# Nanobody substitutions against a Eubacteriales acyl carrier protein

Target, acyl carrier protein from Eubacteriales: MEVWNIITQKIEDIKDVTVPITRESHLYTDLGFDSLAFVSLLFRLEEDFQISFGITEIEQCLQAGRLSELMESKIRERERVRRRP

Starting nanobody (both chains numbered sequentially): QVKLQQSGGGLVQPGGSLRLSCAASESVFSNDPMGWYRQAPGNQRELVATISNGGYTLYADSVKGRFTISRDNAKNTVYLQMNNLEPGDTAVYYCNLLRLVNSDSVRWYWGQGTQVTVSS

The two are predicted to dock like this:
């Protein structure tokens, strides 16, 4: 399943968005997130993909596309670790 | 710069209760939720609970019904009441504040950590 589609579904589960979600969409200013919604999104992504976001990694990921890129990176990192010994 | 000072924690038997406190050094903004995360040895940090300035809460499923987060906005303080503690709750608990710095970024502030140990 494509990471982008999963992120957009999770955003829609948390907020009633009234506009199309694009990779340029800003979670706060375009999609109406507050900081609690942001934490909720991160928590759900961490649980569903069994990954952990670094604090400094997420501080700059307020656009949906940048979050998707970070997610893809964390998933690839998880898969490499699971293949080792 | 916000500084978070934690208190509480310690050793308790299974089924016991503890209350954690965390005071912010300056006023917490309406967009600055405070919360609690925990980290056990060998595990990744996990969310325990978070609360908005307006009182909306989010709990991890593993603590729902047992833990209660609350805040006193006049004291810039958040509390975690932990009831019916289990050995699986053993961890270092970190208070956290999330602040929107500008339209492009957020900043995470962390307390110093408080050990909670649940053991007979």

All structures and outcomes here were predicted by computation, not measured.

## N31Q and S105M

The binder's Asn31, in CDR1, made a backbone hydrogen bond to target Ser35, while Ser105, in CDR3, grazed target Glu59, Gln60 and Leu62. With both replaced, the modelled interaction was essentially unchanged, so the starting design remained the baseline. Met105 packed against Glu59 and Gln60, but position 31 lost its hydrogen bond and binder Trp108 stopped packing on Glu59. Gains and losses may have cancelled.

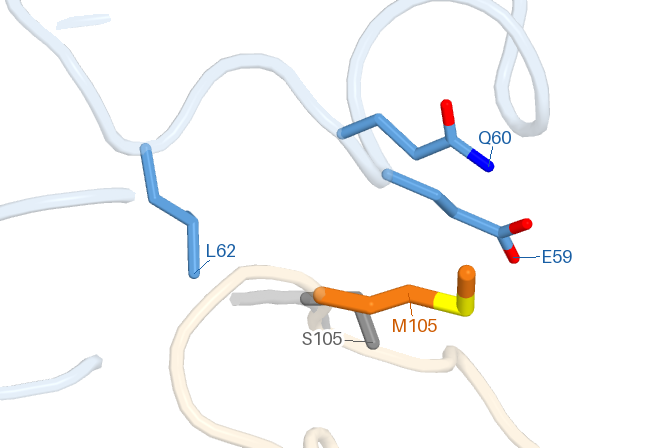
S105M beside target Glu59, Gln60 and Leu62, with the old side chain gray, the new one orange and target residues blue. Each close-up shows one of several predicted models, with close polar atoms joined by dashes; a bond that most other predictions lack is treated as absent in the text.

## P33K

Pro33, in the binder's CDR1, rested on target Ser35 and Leu36. Lysine weakened the modelled interaction and was dropped. The mutant could not be placed reliably, perhaps because a long, charged side chain fitted poorly beside Leu36.

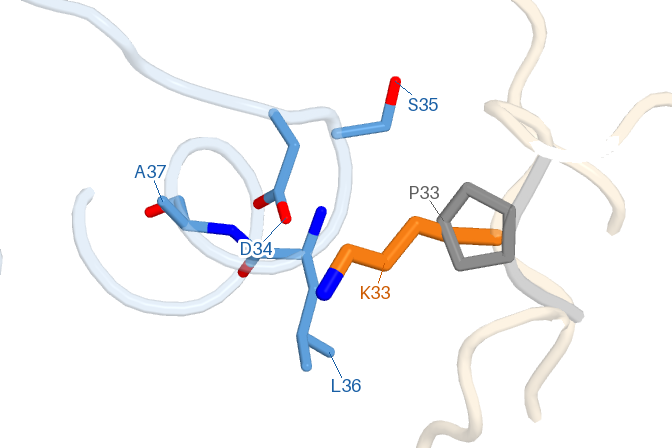
P33K overlaid on the baseline pose, near target Ser35 and Leu36.

## L100F, S105F and R107K

In the binder's CDR3, Leu100 lay against target Tyr28, while Ser105 and Arg107 only brushed target Glu59 and its surroundings. The modelled interaction got weaker, and the baseline stayed. Two added rings might have crowded the loop, but the pose was too uncertain to blame any one substitution.

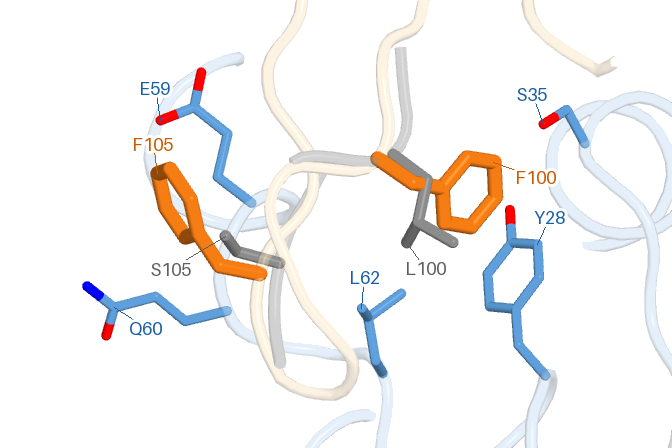
L100F and S105F with target Tyr28, Glu59, Gln60 and Leu62.

## N31T, L100Y and D104E

Besides Asn31 at target Ser35 and Leu100 at target Tyr28, this mutant altered CDR3's Asp104, which skimmed target His26, Glu59, Gln60 and Leu62. The modelled interaction strengthened, making this the new baseline.

Tyr100 reached both Tyr28 and Leu62, plausibly because its broad ring covered more surface, while Thr31 and Glu104 made only slight contact. Binder Thr50 gained packing on target Val39, although binder Arg45 lost its salt bridge to target Glu46. This mutant alone could not apportion the credit.

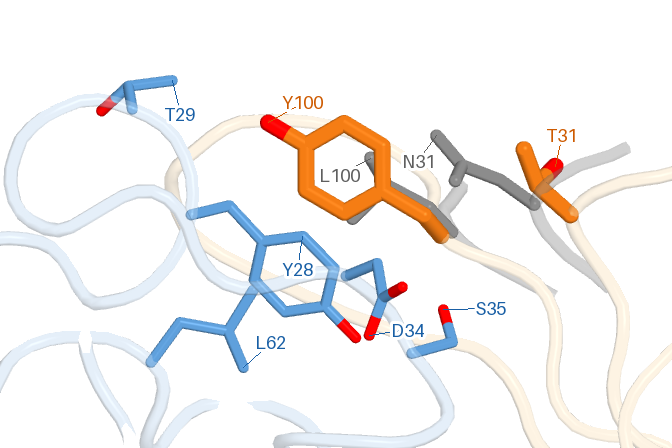
L100Y and N31T with target Tyr28, Ser35 and Leu62.

## Y100I, S103A and E104S

The binder's Tyr100 now spanned target Tyr28 and Leu62, with Ser103 and Glu104 at the contact's fringe. Changing all three made the modelled interaction much weaker, so none was kept. No dependable pose emerged; losing the ring was one possible cause.

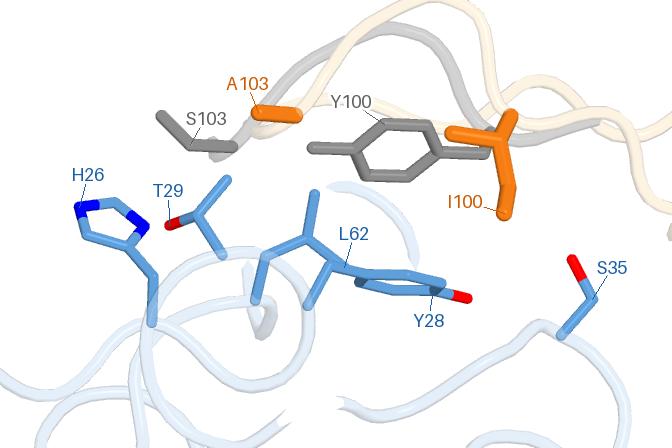
Y100I and S103A near target His26, Tyr28 and Leu62.

## L98T

Leu98, early in the binder's CDR3, leaned on target Ser35. Threonine sharply weakened the modelled interaction and was discarded. The binding geometry became uncertain, suggesting that the shorter, more polar side chain could not fill leucine's space or support the loop.

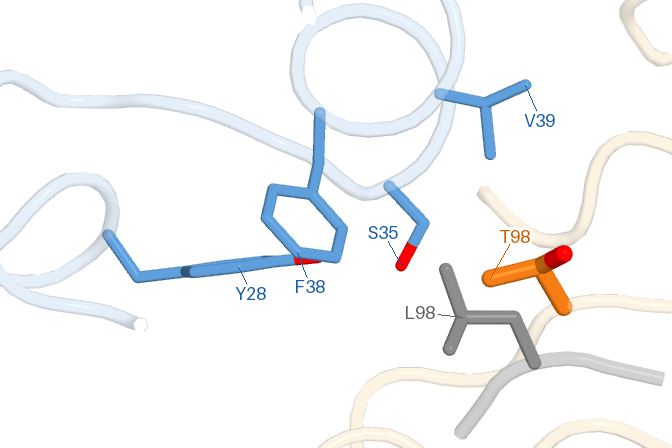
L98T with target Tyr28, Ser35, Phe38 and Val39.

## L58G, S103G and R107Y

The binder's Leu58, in CDR2, covered target Ser40 and Phe43, whereas Ser103 and Arg107 hardly met the target. This mutant's modelled interaction was far weaker, and the baseline stood. No trustworthy pose was found. Glycine would have removed the hydrophobic contact with Phe43, though the other substitutions may have contributed.

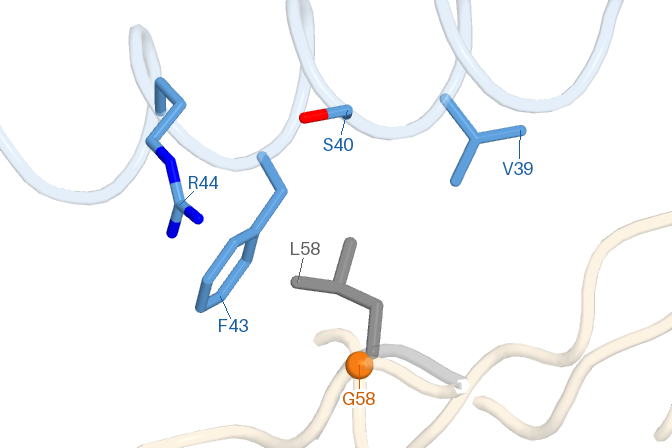
L58G overlaid on the baseline pose, beside target Val39, Ser40 and Phe43.

## T31M, E104A and V106Y

Binder Thr31 and Glu104 were peripheral, but CDR3's Val106 nestled among target Tyr28, Phe38, Glu59 and Leu62, with a backbone-to-backbone hydrogen bond to Glu59. The modelled interaction weakened greatly, and the mutant was set aside. Its placement was unresolved; tyrosine may have been too large for valine's niche.

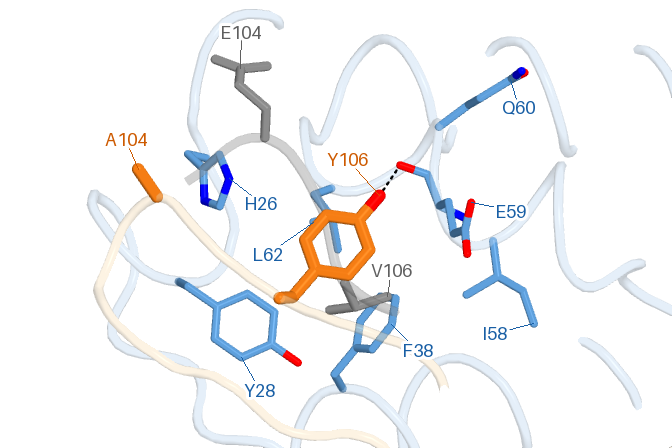
V106Y and E104A with target Tyr28, Phe38, Glu59 and Leu62.

## Y59W and V106A

Here the same well-enclosed Val106 was shortened, and the binder's Tyr59, which grazed target Phe43 from CDR2, was enlarged. The result was a much weaker modelled interaction, leaving the baseline in place. No reliable pose formed. Alanine may have underfilled the niche, although Trp59 could also have been responsible.

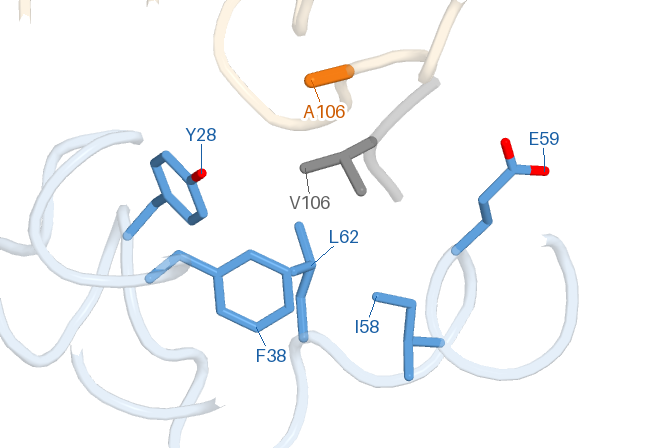
V106A overlaid on the baseline pose, among target Tyr28, Phe38, Glu59 and Leu62.

## Y100L

This substitution returned binder position 100, then touching target Tyr28 and Leu62, to its original leucine. The modelled interaction became far weaker, and tyrosine stayed. The mutant lacked a credible pose even though leucine had been tolerated at the start. Tyr100 therefore mattered in this background, probably through its wider reach.

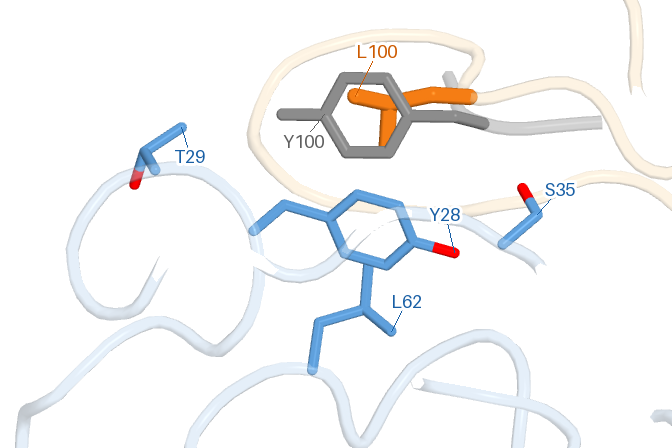
Y100L near target Tyr28 and Leu62.

## Y100L and S103H

The same reversion was paired with histidine at binder Ser103, which lightly touched target His26 and Leu62. Again the modelled interaction weakened severely, and neither substitution was retained. The pose remained uncertain, so histidine apparently could not compensate for the missing tyrosine.

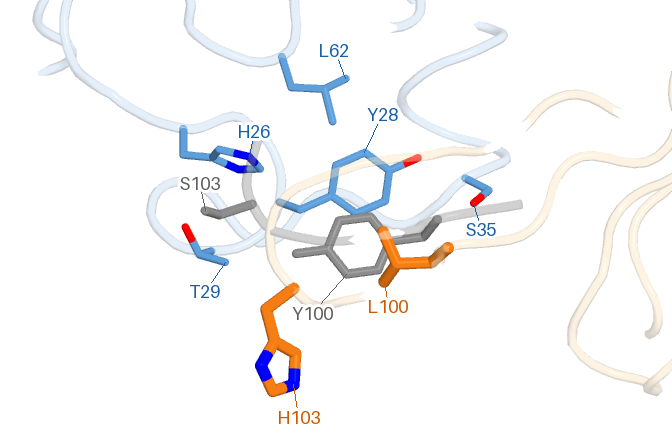
Y100L and S103H near target His26, Tyr28 and Leu62.

## W108F

Trp108, in the binder's CDR3, sat against target Ile58 and Glu59 and made a backbone hydrogen bond to Glu59. Phenylalanine gave a stronger modelled interaction and joined the baseline. It preserved those contacts and added target Ile55, suggesting that the smaller ring settled more comfortably against the two isoleucines.

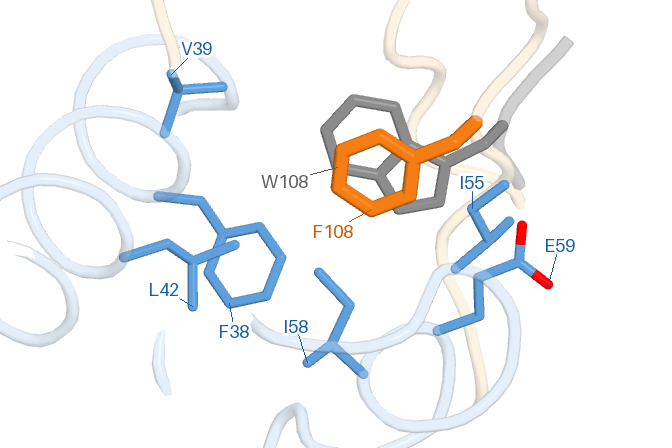
W108F with target Ile55, Ile58 and Glu59.

## T50L and S103Y

In this baseline, CDR2's Thr50 just reached target Leu36 and Val39, and binder Ser103 made a backbone hydrogen bond to target His26. Enlarging both weakened the modelled interaction, so neither was adopted. Yet Leu50 packed on Leu36 and Val39, Tyr103 kept the bond while packing on target His26 and Thr29, and binder Tyr56 closed onto Leu36. The contacts did not explain the loss.

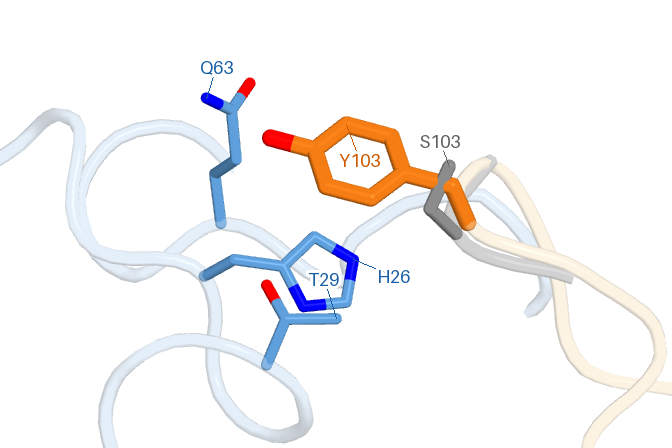
S103Y beside target His26 and Thr29.

## F108A

The binder's Phe108 lay across target Ile55, Ile58 and Glu59. With alanine, the modelled interaction was much weaker, and phenylalanine remained. The complex had no well-defined arrangement, presumably because a methyl group could not cover a patch that either aromatic ring had reached.

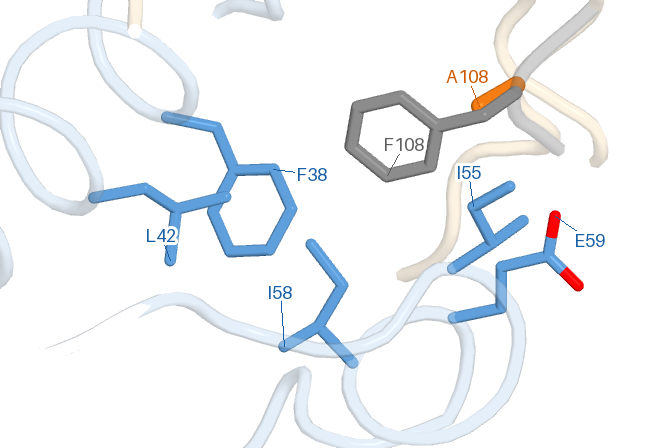
F108A overlaid on the baseline pose, near target Ile55, Ile58 and Glu59.

## P33A and Y56G

Binder Pro33 still rested on target Ser35 and Leu36, and Tyr56, in CDR2, brushed Leu36. The modelled interaction got stronger, and both substitutions entered the baseline.

Ala33 kept proline's contacts, while Gly56 stayed marginal. Binder Thr31 gained packing on target Asp34 and two backbone hydrogen bonds with Ser35, though binder Ala60 lost its packing on target Phe43. Removing proline's constraint or tyrosine's bulk may have let CDR1 settle closer, but neither was tested alone.

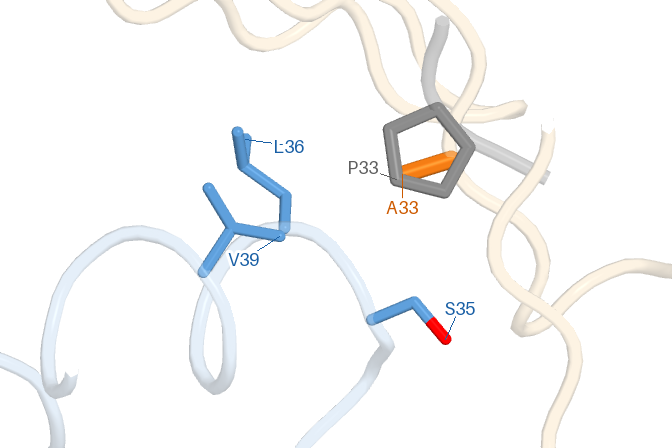
P33A with target Ser35, Leu36 and Val39.

## Y100L and S105G

By now binder Tyr100 touched target His26, Tyr28 and Leu62, while Ser105 skimmed target Glu59, Gln60 and Leu62. This pair made the modelled interaction weaker and was not kept. Leu100 packed only on Tyr28, and Gly105 made little contact. Lost ring coverage was a likely cause, consistent with the earlier reversion.

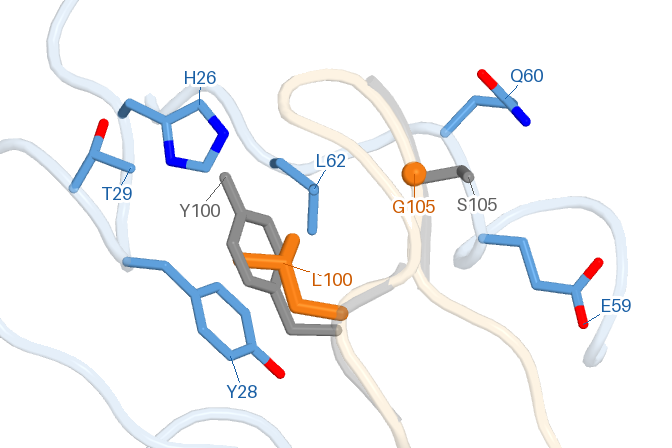
Y100L and S105G with target His26, Tyr28, Glu59 and Leu62.

## The resulting design

The best design carried N31T, P33A, Y56G, L100Y, D104E and W108F. Its modelled interaction was far stronger than the starting design's, and its interface was confidently predicted.

Final nanobody: QVKLQQSGGGLVQPGGSLRLSCAASESVFSTDAMGWYRQAPGNQRELVATISNGGGTLYADSVKGRFTISRDNAKNTVYLQMNNLEPGDTAVYYCNLLRYVNSESVRFYWGQGTQVTVSS

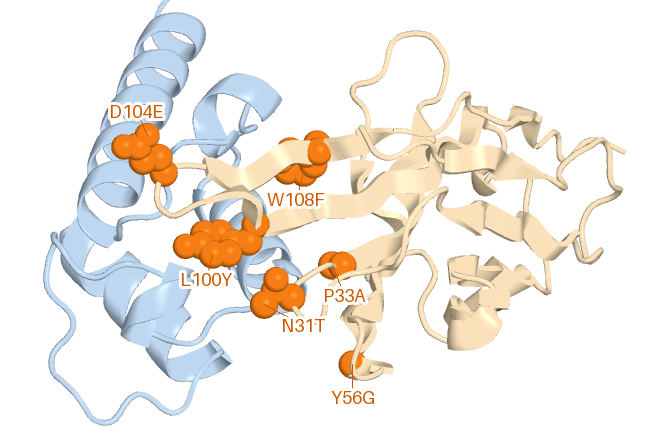
The final complex, with the target pale blue, the binder pale orange and side chains differing from the start as orange spheres.

## What this target wants from a binder

The predictions favored well-fitted hydrophobic side chains supported by backbone hydrogen bonds. The clearest preferences were in CDR3: tyrosine at 100 across target His26, Tyr28 and Leu62; phenylalanine at 108 against target Ile55, Ile58 and Glu59; and leucine at 98 beside target Ser35. Binder Val106, between target Tyr28 and Phe38, and Leu58, over target Val39 and Phe43, also looked worth preserving, although both were only changed in combination.

Near target Ser35 and Leu36, the favored design had a small, uncharged residue at binder position 33, together with Thr31 and Gly56. Backbone hydrogen bonds tied it to target His26, Ser35 and Glu59.

The predictions argued against lysine at binder position 33, threonine at 98, alanine at 108 and trading Tyr100 for an aliphatic residue. They also gave no support to adding bulk merely to gain contacts, since larger residues at 50 and 103 together touched more of the target yet weakened the modelled interaction.